# Editing an antibody against MoaD

The target is molybdopterin converting factor small subunit MoaD, from Methanonatronarchaeia.

Target sequence: MVEVKLFATFQKIVDSSELEIEADNIMELLGELDNRYPMLGDRLFVDDELSDNELRDNVMVLKNGKNIEFLDKLDTELDEGDRVAIFPPIAGG

Starting antibody Fv, with heavy (HC) and light (LC) chains each numbered sequentially: VH: QVQLQQPGSELVRPGASVKLSCKASGYTKPYLILHWVKQRPGQGLEWIGNINLKHGNTNYNEKFKRKATLTVDTSSNTAYMELSSLTSEDSAVYFCTVHGRGYWGQGTSVTVSS VL: DVVMTQTPLSLPVSLGDQASISCRSSQSLSPENGNSVVHWYLQKPGQSPKLLIYKNSKRASGVPDRFSGSGSGTDFTLKISRVEAEDLGVYFCSQESYEYMTFGGGTKLEIK

Modelled complex:
Amino acid sequence: MVEVKLFATFQKIVDSSELEIEADNIMELLGELDNRYPMLGDRLFVDDELSDNELRDNVMVLKNGKNIEFLDKLDTELDEGDRVAIFPPIAGG
Amino acid sequence: QVQLQQPGSELVRPGASVKLSCKASGYTKPYLILHWVKQRPGQGLEWIGNINLKHGNTNYNEKFKRKATLTVDTSSNTAYMELSSLTSEDSAVYFCTVHGRGYWGQGTSVTVSS
Amino acid sequence: DVVMTQTPLSLPVSLGDQASISCRSSQSLSPENGNSVVHWYLQKPGQSPKLLIYKNSKRASGVPDRFSGSGSGTDFTLKISRVEAEDLGVYFCSQESYEYMTFGGGTKLEIK
């Protein structure tokens, strides 16, 4: 299980500040969020087509405090007990 | 593009079981969820349940909990629905459809006949 | 359980008319009551349902812009700005959440 924390406007879409999700990497984690919260998925992905999983500009995803852009991006591996924080675009971005 | 392949028809006897398949292809999203839907001739649509193709977790309509069993073969991205103790009320078209986007398979027509 | 009540049951039109179909949910579909969305489909005889509108208002790929969806809370509407012969058939709404799905009873769009 991976701990997921949603911030700001993402928190409003999900009636919970923290979630536990089983996933082997960031893409699978985001896919499960999309399944559970379709309106959140709208804010995460550029294309709502199931064949393209490009993340929207300035959506920020941290694994254990590290931005995945400096790791393996969406392929970043996850282990049990990892913590993932997800932030919406902020003005000035 | 997501494509859902279902066999066209099944002819079965009362009291038997049938196992329907829905093979998903053409997608990159790792946690695809498929819903199963029943439609009797000239009737509306009834939700049976769903299954996550990655880990096999299921949700069922209470009406169908004793009729339908949903499983998945993750190696082939194929979902299965087994219908048990078939009666004429089970004669219908059974669809699978993609959660969140609403793409539908072509449906399998099940005919329960003595 | 969320019940979707669809009206009208039958909608006779002339080609070129505007058509409007309503679905009402038994409870609000806002985030605090679950994260449910509404989809709209057209089903022709002998065919599977075809997606028109998903996630309340998003037009599916390849669907003409004469189709639009709107609504929130408990009231959802599908509109067709100018009905064409290819639009005839039975329209369904659905609500969908991660844990279950329910359907409206259908609306038959037919020529007067």
């Amino acid at each position: 299980m991976v701990e997921v924390k949603l911030f700001a406007t993402f928190q409003k879409i999900v009636d919970s500040s923290e979630l536990e999700i089983e996933a082997d990497n960031i893409m699978e984690l985001l896919g499960e969020l999309d399944n559970r919260y379709p309106m959140l998925g709208d804010r995460l992905f550029v294309d709502d087509e199931l064949s393209d999983n490009e993340l929207r500009d300035n959506v920020m995803v941290l694994k254990n405090g590290k931005n995945i852009e400096f790791l393996d991006k969406l392929d970043t591996e996850l282990d049990e007990g990892d913590r993932v924080a997800i932030f919406p675009p902020i003005a000035g971005g | 593009q997501v494509q859902l392949q279902q066999p066209g028809s099944e002819l079965v006897r009362p009291g038997a079981s049938v196992k329907l398949s829905c093979k998903a292809s053409g997608y990159t999203k790792p946690y695809l969820i498929l819903h199963w839907v029943k439609q009797r001739p000239g009737q509306g649509l009834e939700w049976i349940g769903n299954i996550n193709l990655k880990h096999g977790n299921t949700n069922y309509n209470e009406k169908f909990k004793r009729k339908a069993t949903l499983t998945v073969d993750t190696s082939s991205n194929t979902a299965y629905m087994e219908l048990s103790s078939l009666t004429s009320e089970d004669s219908a078209v059974y669809f699978c459809t993609v959660h969140g986007r609403g793409y539908w398979g072509q449906g399998t027509s099940v005919t329960v006949s003595s | 359980d969320v019940v979707m009540t669809q009206t009208p049951l039958s909608l006779p039109v002339s080609l070129g008319d505007q058509a409007s179909i309503s679905c009402r949910s038994s409870q609000s579909l806002s985030p605090e009551n679950g994260n449910s969305v509404v989809h709209w489909y057209l089903q022709k005889p002998g065919q599977s349902p075809k997606l028109l509108i998903y996630k309340n208002s998003k037009r599916a790929s390849g669907v003409p812009d004469r189709f639009s969806g709107s609504g929130s809370g408990t009231d959802f509407t599908l509109k067709i700005s100018r009905v064409e012969a290819e639009d005839l058939g039975v329209y369904f709404c659905s609500q969908e959440s991660y844990e279950y799905m329910t359907f409206g009873g259908g609306t038959k769009l037919e020529i007067k």

Every structure and change in binding described here is a computed prediction, not a laboratory measurement.

## Step 1

LC V37 in CDR-L1 rests against target P38 and M39, and framework LC Y54 hydrogen-bonds to target D48. What follows from LC V37→N and LC Y54→W?

Prediction: Computed binding falls sharply, and the model cannot place the antibody reliably. Asparagine may be too polar for the proline-methionine patch, and tryptophan lacks the tyrosine hydroxyl, but either could be responsible. The starting design remains the current lead.

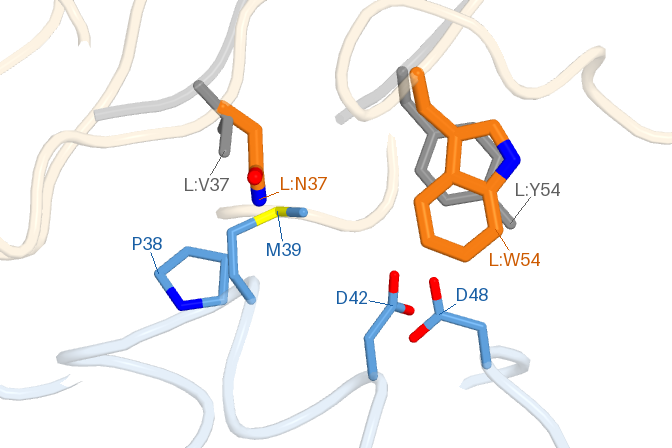
LC Y54→W and V37→N, laid onto the earlier pose near target P38, M39 and D48, with old side chains gray, new ones orange and target residues blue. The close-ups each come from a single predicted structure, whose polar contacts are dashed; the text goes by what most predictions agree on, which may be fewer bonds.

## Step 2

In CDR-H1, HC K29 forms a salt bridge with target D34 and a hydrogen bond to N35. HC Y31 lies against target E28 and E32 and hydrogen-bonds to E22 and N35. How do HC K29→N and HC Y31→H fare?

Prediction: The pair is predicted to be very harmful and is dropped. No dependable pose emerges, so contacts cannot explain the result, though losing a charge and a large ring together may be too much for this loop.

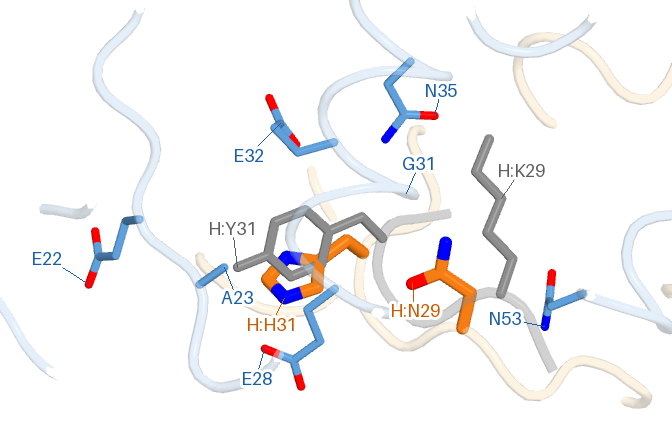
HC Y31→H and K29→N, laid onto the earlier pose near target E22, E28, E32 and N35.

## Step 3

LC Y98 in CDR-L3 leans on target N35 and R36. What does LC Y98→N do?

Prediction: The variant underperforms in silico and is set aside. Asparagine reaches the same residues, but probably covers this part of the helix less well than an aromatic ring. LC N35 also loses its hydrogen bond to the target I13 backbone.

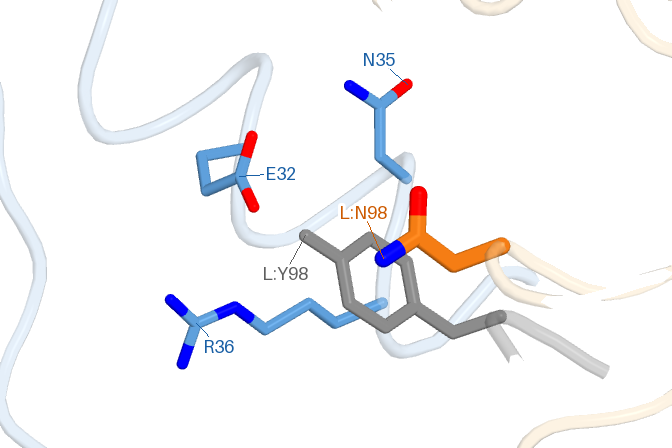
LC Y98→N beside target E32, N35 and R36.

## Step 4

HC Y31 still sits against target E28 and E32, HC H55 in CDR-H2 grazes E32, and LC N56 in CDR-L2 has no lasting contact. What comes of HC Y31→F, HC H55→R and LC N56→F?

Prediction: The modelled interface improves, and all three edits enter the current lead. HC R55 forms salt bridges with target E22, D24 and E28. HC F31 keeps the packing but loses the hydrogen bonds, while LC F56 only brushes target M39. Matching arginine to an acidic cluster is a plausible cause, though no edit is tested alone.

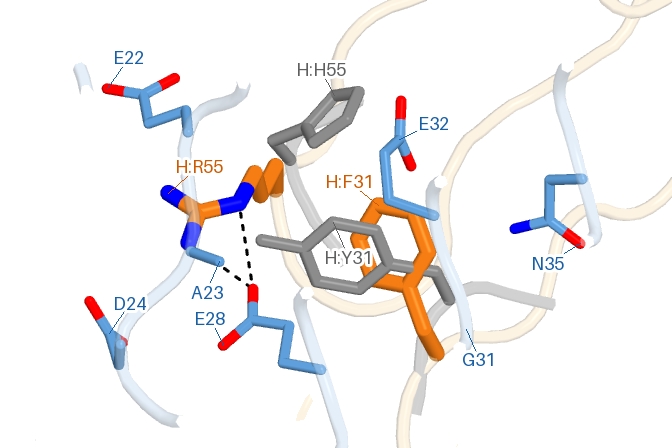
HC Y31→F and H55→R near target E22, D24, E28 and E32.

## Step 5

HC K29 touches target G31, bridges to D34 and hydrogen-bonds to N35, while HC L34 in CDR-H1 has no regular target contact. Do HC K29→S and HC L34→M matter?

Prediction: They are predicted to be harmless but bring no gain, so the current lead stays. Serine just reaches target N53, and methionine stays off the target. The lysine's salt bridge appears dispensable, perhaps offset by a new backbone hydrogen bond from HC F31 to target N35.

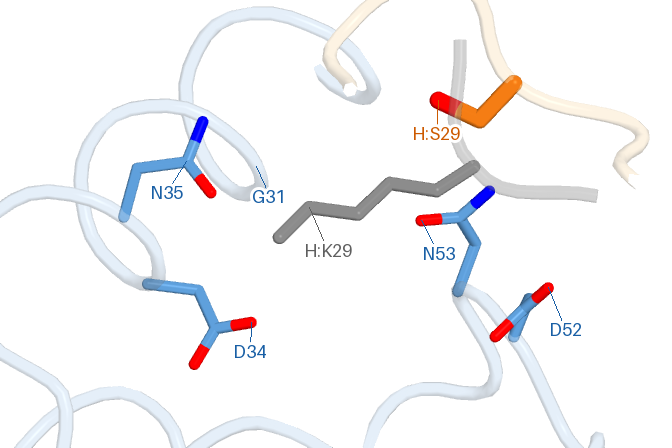
HC K29→S near target G31, D34, N35 and N53.

## Step 6

HC P30 in CDR-H1 sits against target M27 and E28. HC R101 in CDR-H3 hydrogen-bonds to the target D48 backbone and pairs with D52. What is the effect of HC P30→V and HC R101→S?

Prediction: Computed binding goes down, and neither edit is kept. Valine retains only the E28 contact, serine scarcely reaches target L50, and HC R55 loses its bridge to target D24. Proline's rigidity or arginine's reach may be what is missed.

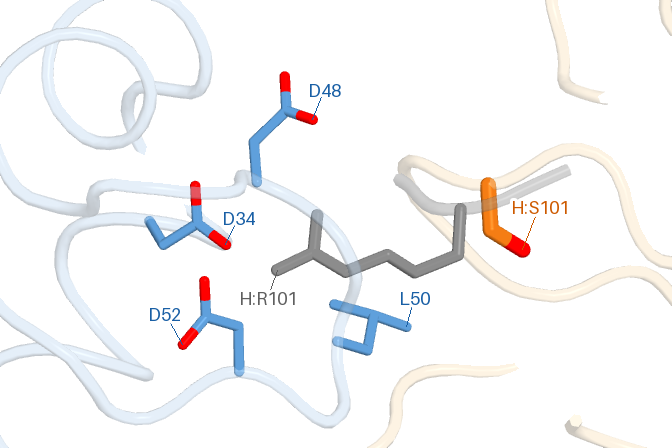
HC R101→S near target D48, L50 and D52.

## Step 7

In CDR-H1, HC T28 makes a backbone hydrogen bond to target N53, and HC I33 contacts target N35. LC K58 in CDR-L2 pairs with target D42. How does the design respond to HC T28→V, HC I33→F and LC K58→G?

Prediction: The set is predicted to destabilize the complex and is discarded. Valine and glycine lose hold of the target, while phenylalanine still meets N35. Removing a positive charge beside D42 is one plausible cost among several.

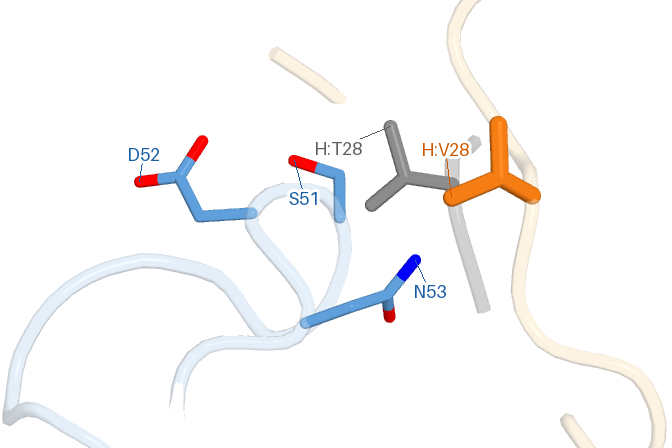
HC T28→V near target S51, D52 and N53.

## Step 8

HC R101 still engages the target D48 backbone and D52. What happens with HC R101→W alone?

Prediction: Computed binding holds about level, and arginine stays. Tryptophan settles against target L50, which HC T28 and K29 now also contact, while HC K54 and R55 lose their bridges to target D24. Hydrophobic packing seems able to stand in for charge pairing here.

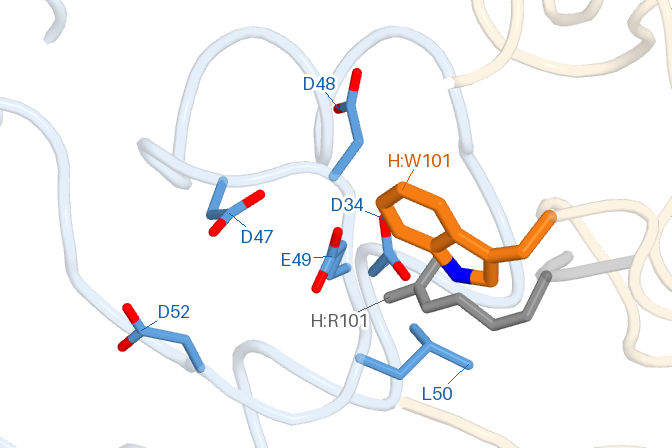
HC R101→W near target D48, E49, L50 and D52.

## Step 9

HC R101 and LC Y54 both hydrogen-bond to target D48. LC K55 in CDR-L2 lies along target P38 and M39, hydrogen-bonds to the P38 backbone and bridges to D42 and D48. What do HC R101→P, LC Y54→M and LC K55→S produce?

Prediction: The modelled interface deteriorates severely, so the current lead stands. Proline hardly touches target L50, methionine has no stable contact, and serine only skims M39. Stripping several partners from D48 at once probably contributes.

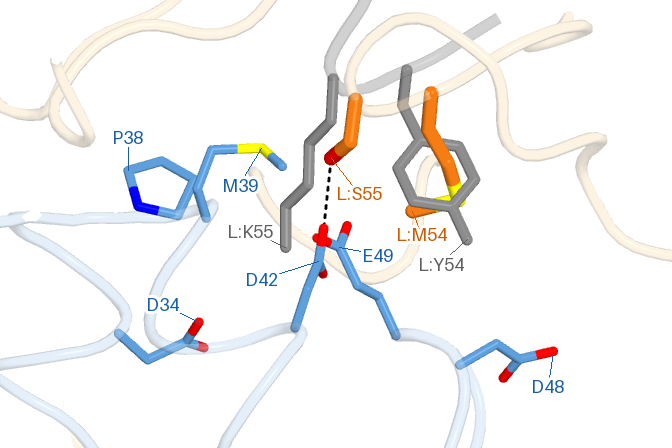
LC K55→S and Y54→M near target P38, M39, D42 and D48.

## Step 10

HC F31 rests on target E28 and E32, and LC N33 in CDR-L1 touches target I13. What results from HC F31→Y and LC N33→Y?

Prediction: This variant outperforms the current lead in silico and replaces it. The restored HC Y31 now packs against target M27 and G31, with a backbone hydrogen bond to N35, and LC Y33 spans target K12 and I13. HC K29 loses its bonds to target D34 and N35. A closer fit against the helices may explain the gain, though the two edits are not separated here.

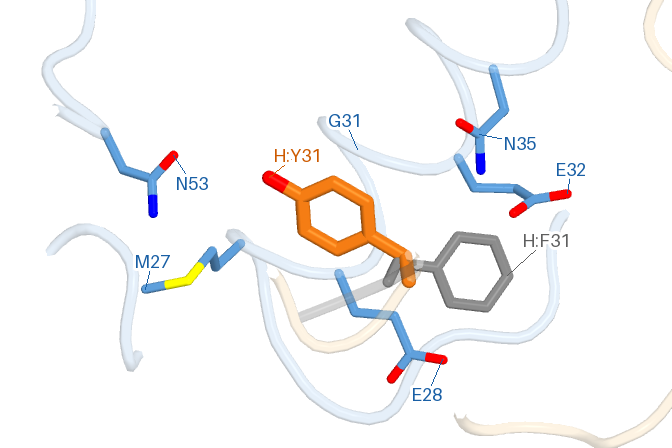
HC F31→Y near target M27, E28, G31, E32 and N35.

## Step 11

LC P31 in CDR-L1 grazes target M39, LC V37 contacts target P38, and LC K55 engages both P38 and D42. How do LC P31→M, LC V37→M and LC K55→I perform?

Prediction: Computed binding drops steeply, and the edits are abandoned. The methionines touch the same residues as their predecessors. Isoleucine lies against P38 and M39 but cannot supply lysine's hydrogen bond or salt bridge, which suggests that hydrophobic contact alone is insufficient beside D42.

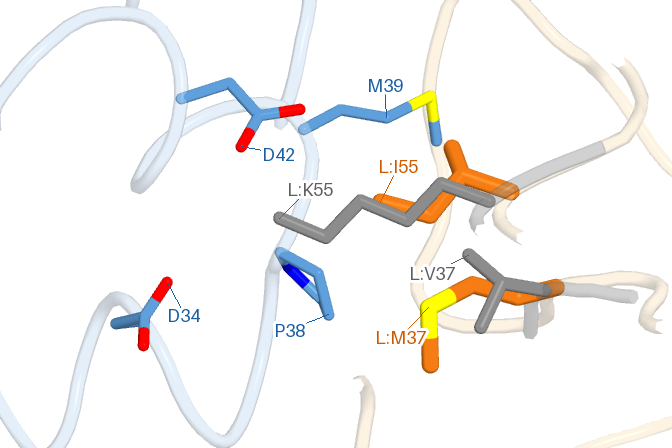
LC K55→I and V37→M near target P38, M39 and D42.

## Step 12

HC Y27 in CDR-H1 covers target L50 and S51 and hydrogen-bonds to N53. HC R55 pairs with target E22, D24 and E28, and LC Y54 hydrogen-bonds to target D48. What follows from HC Y27→G, HC R55→N and LC Y54→F?

Prediction: The combination is predicted to be harmful and is not retained. Glycine and asparagine make no lasting contact, phenylalanine barely meets D48, and LC K55 loses its bridge to target D42. Weaker pairing with both acidic regions is a likely cause, though glycine could also loosen the loop.

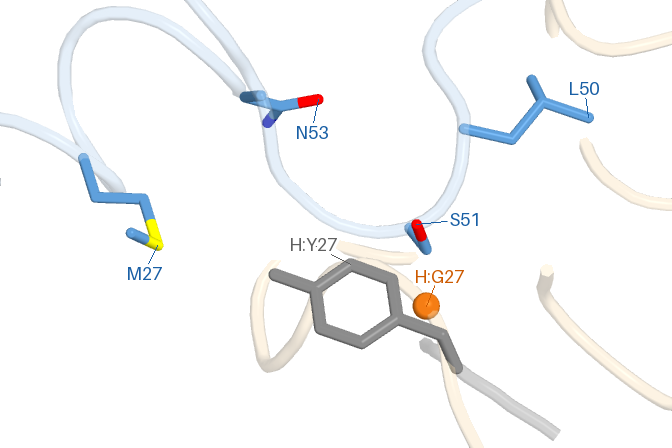
HC Y27→G near target L50, S51 and N53.

## Step 13

HC K29 now touches and hydrogen-bonds to target N53, while LC Y33 lies over target K12 and I13. What do HC K29→Y and LC Y33→N change?

Prediction: The variant roughly matches the current lead in silico and is not adopted. HC Y29 keeps the N53 hydrogen bond and adds contact with target L50, while LC N33 only brushes target I13 and M39. Either both edits are neutral or their effects cancel.

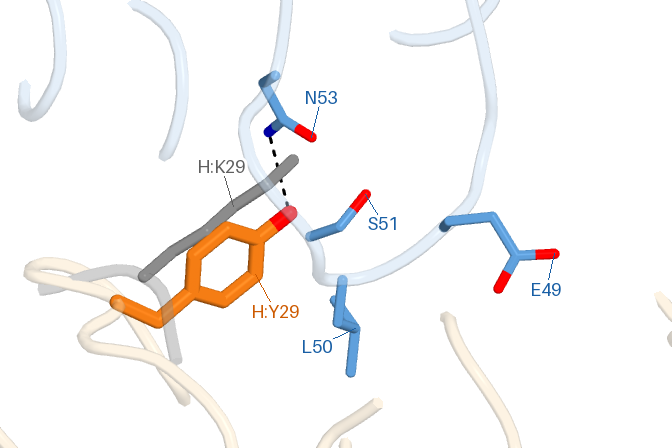
HC K29→Y near target L50, S51 and N53.

## Step 14

In the current lead, HC K29 still contacts target N53. What does HC K29→Y do by itself?

Prediction: It is predicted to be neutral, so lysine stays. Tyrosine rests on target L50 without the N53 hydrogen bond. Read with step 13, this implies that LC Y33 adds little, and that HC Y31 may account for more of the gain in step 10.

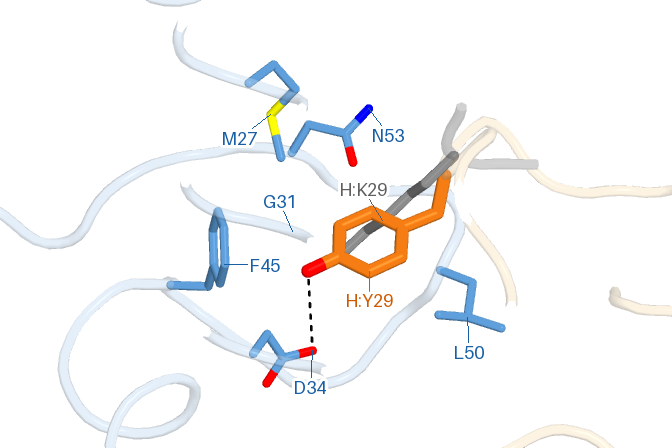
HC K29→Y near target F45, L50 and N53.

## Step 15

HC I33 contacts target N35, and LC K55 engages target P38 and D42. How do HC I33→S and LC K55→N turn out?

Prediction: The modelled interface deteriorates, and the current lead is unchanged. The antibody shifts, and serine hardly reaches N35. Asparagine touches target M39 and hydrogen-bonds to D42, probably a weaker substitute for the salt bridge, although the lost isoleucine packing could matter too.

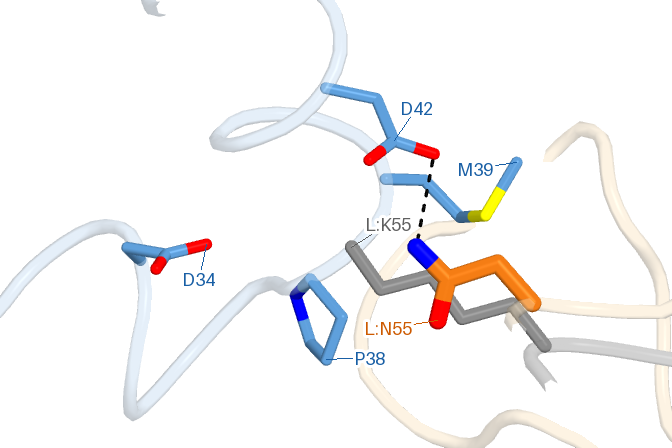
LC K55→N near target P38, M39 and D42.

## Step 16

HC Y27 lies against target L50 and S51 and hydrogen-bonds to N53. What is the effect of HC Y27→N?

Prediction: The edit is predicted to stabilize the complex and joins the current lead. Asparagine only skims target L50 and D52, and HC R101 loses a salt bridge to target D34, so the contacts do not explain the gain.

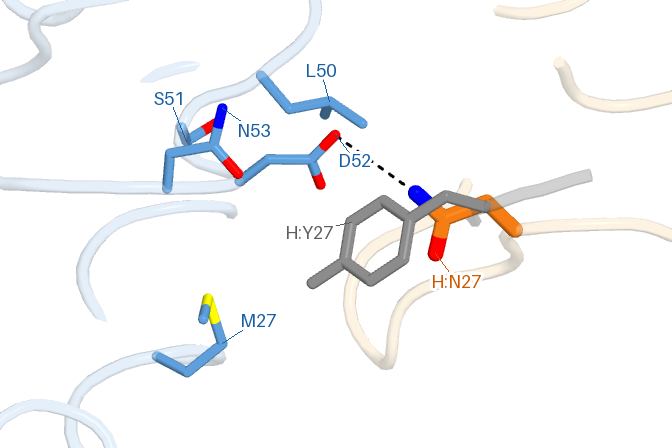
HC Y27→N near target L50, S51, D52 and N53.

## The resulting design

The best design is that of step 16, which carries HC Y27→N, HC H55→R, LC N33→Y and LC N56→F. Its computed binding is far better than the starting antibody's, and its interface is modelled with confidence.

Final sequence: VH: QVQLQQPGSELVRPGASVKLSCKASGNTKPYLILHWVKQRPGQGLEWIGNINLKRGNTNYNEKFKRKATLTVDTSSNTAYMELSSLTSEDSAVYFCTVHGRGYWGQGTSVTVSS VL: DVVMTQTPLSLPVSLGDQASISCRSSQSLSPEYGNSVVHWYLQKPGQSPKLLIYKFSKRASGVPDRFSGSGSGTDFTLKISRVEAEDLGVYFCSQESYEYMTFGGGTKLEIK

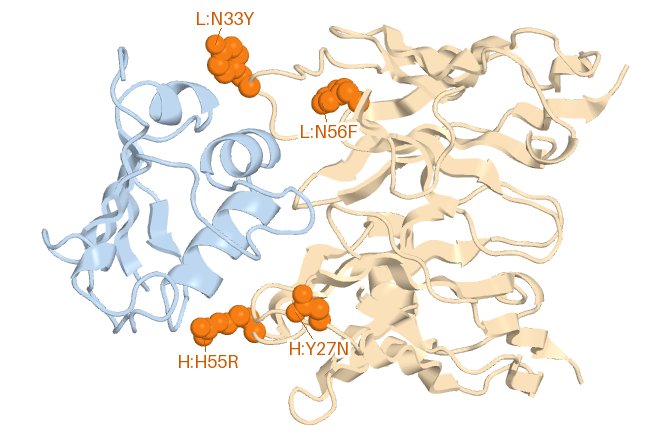
The whole final complex, with the target pale blue, the antibody pale orange and side chains that differ from the start as orange spheres.

## What this target wants from a binder

The predictions favor positive charge against two acidic regions. HC K54 and R55 serve the target's E22, D24 and E28 cluster. LC K55 and K58 serve target D42 and D48, with the LC Y54 hydroxyl also bonding to D48.

Between these regions, they favor close packing on the helix from target M27 to R36: proline at HC 30, tyrosine at HC 31 and LC 98, and isoleucine at HC 33, with HC H99 hydrogen-bonding to the target N35 backbone. A compact valine at LC 37 appears to suit target P38.

There is more freedom near the target's L50 loop. HC 101 accepts arginine or tryptophan, HC 29 tolerates serine or tyrosine, and HC 27 does better in silico with asparagine than with tyrosine.

The predictions argue against shrinking LC Y98 to asparagine, removing the positive charges facing the acidic regions, or replacing LC V37, LC Y54 or HC I33. Only the first warning rests on a single edit, so the others are less certain.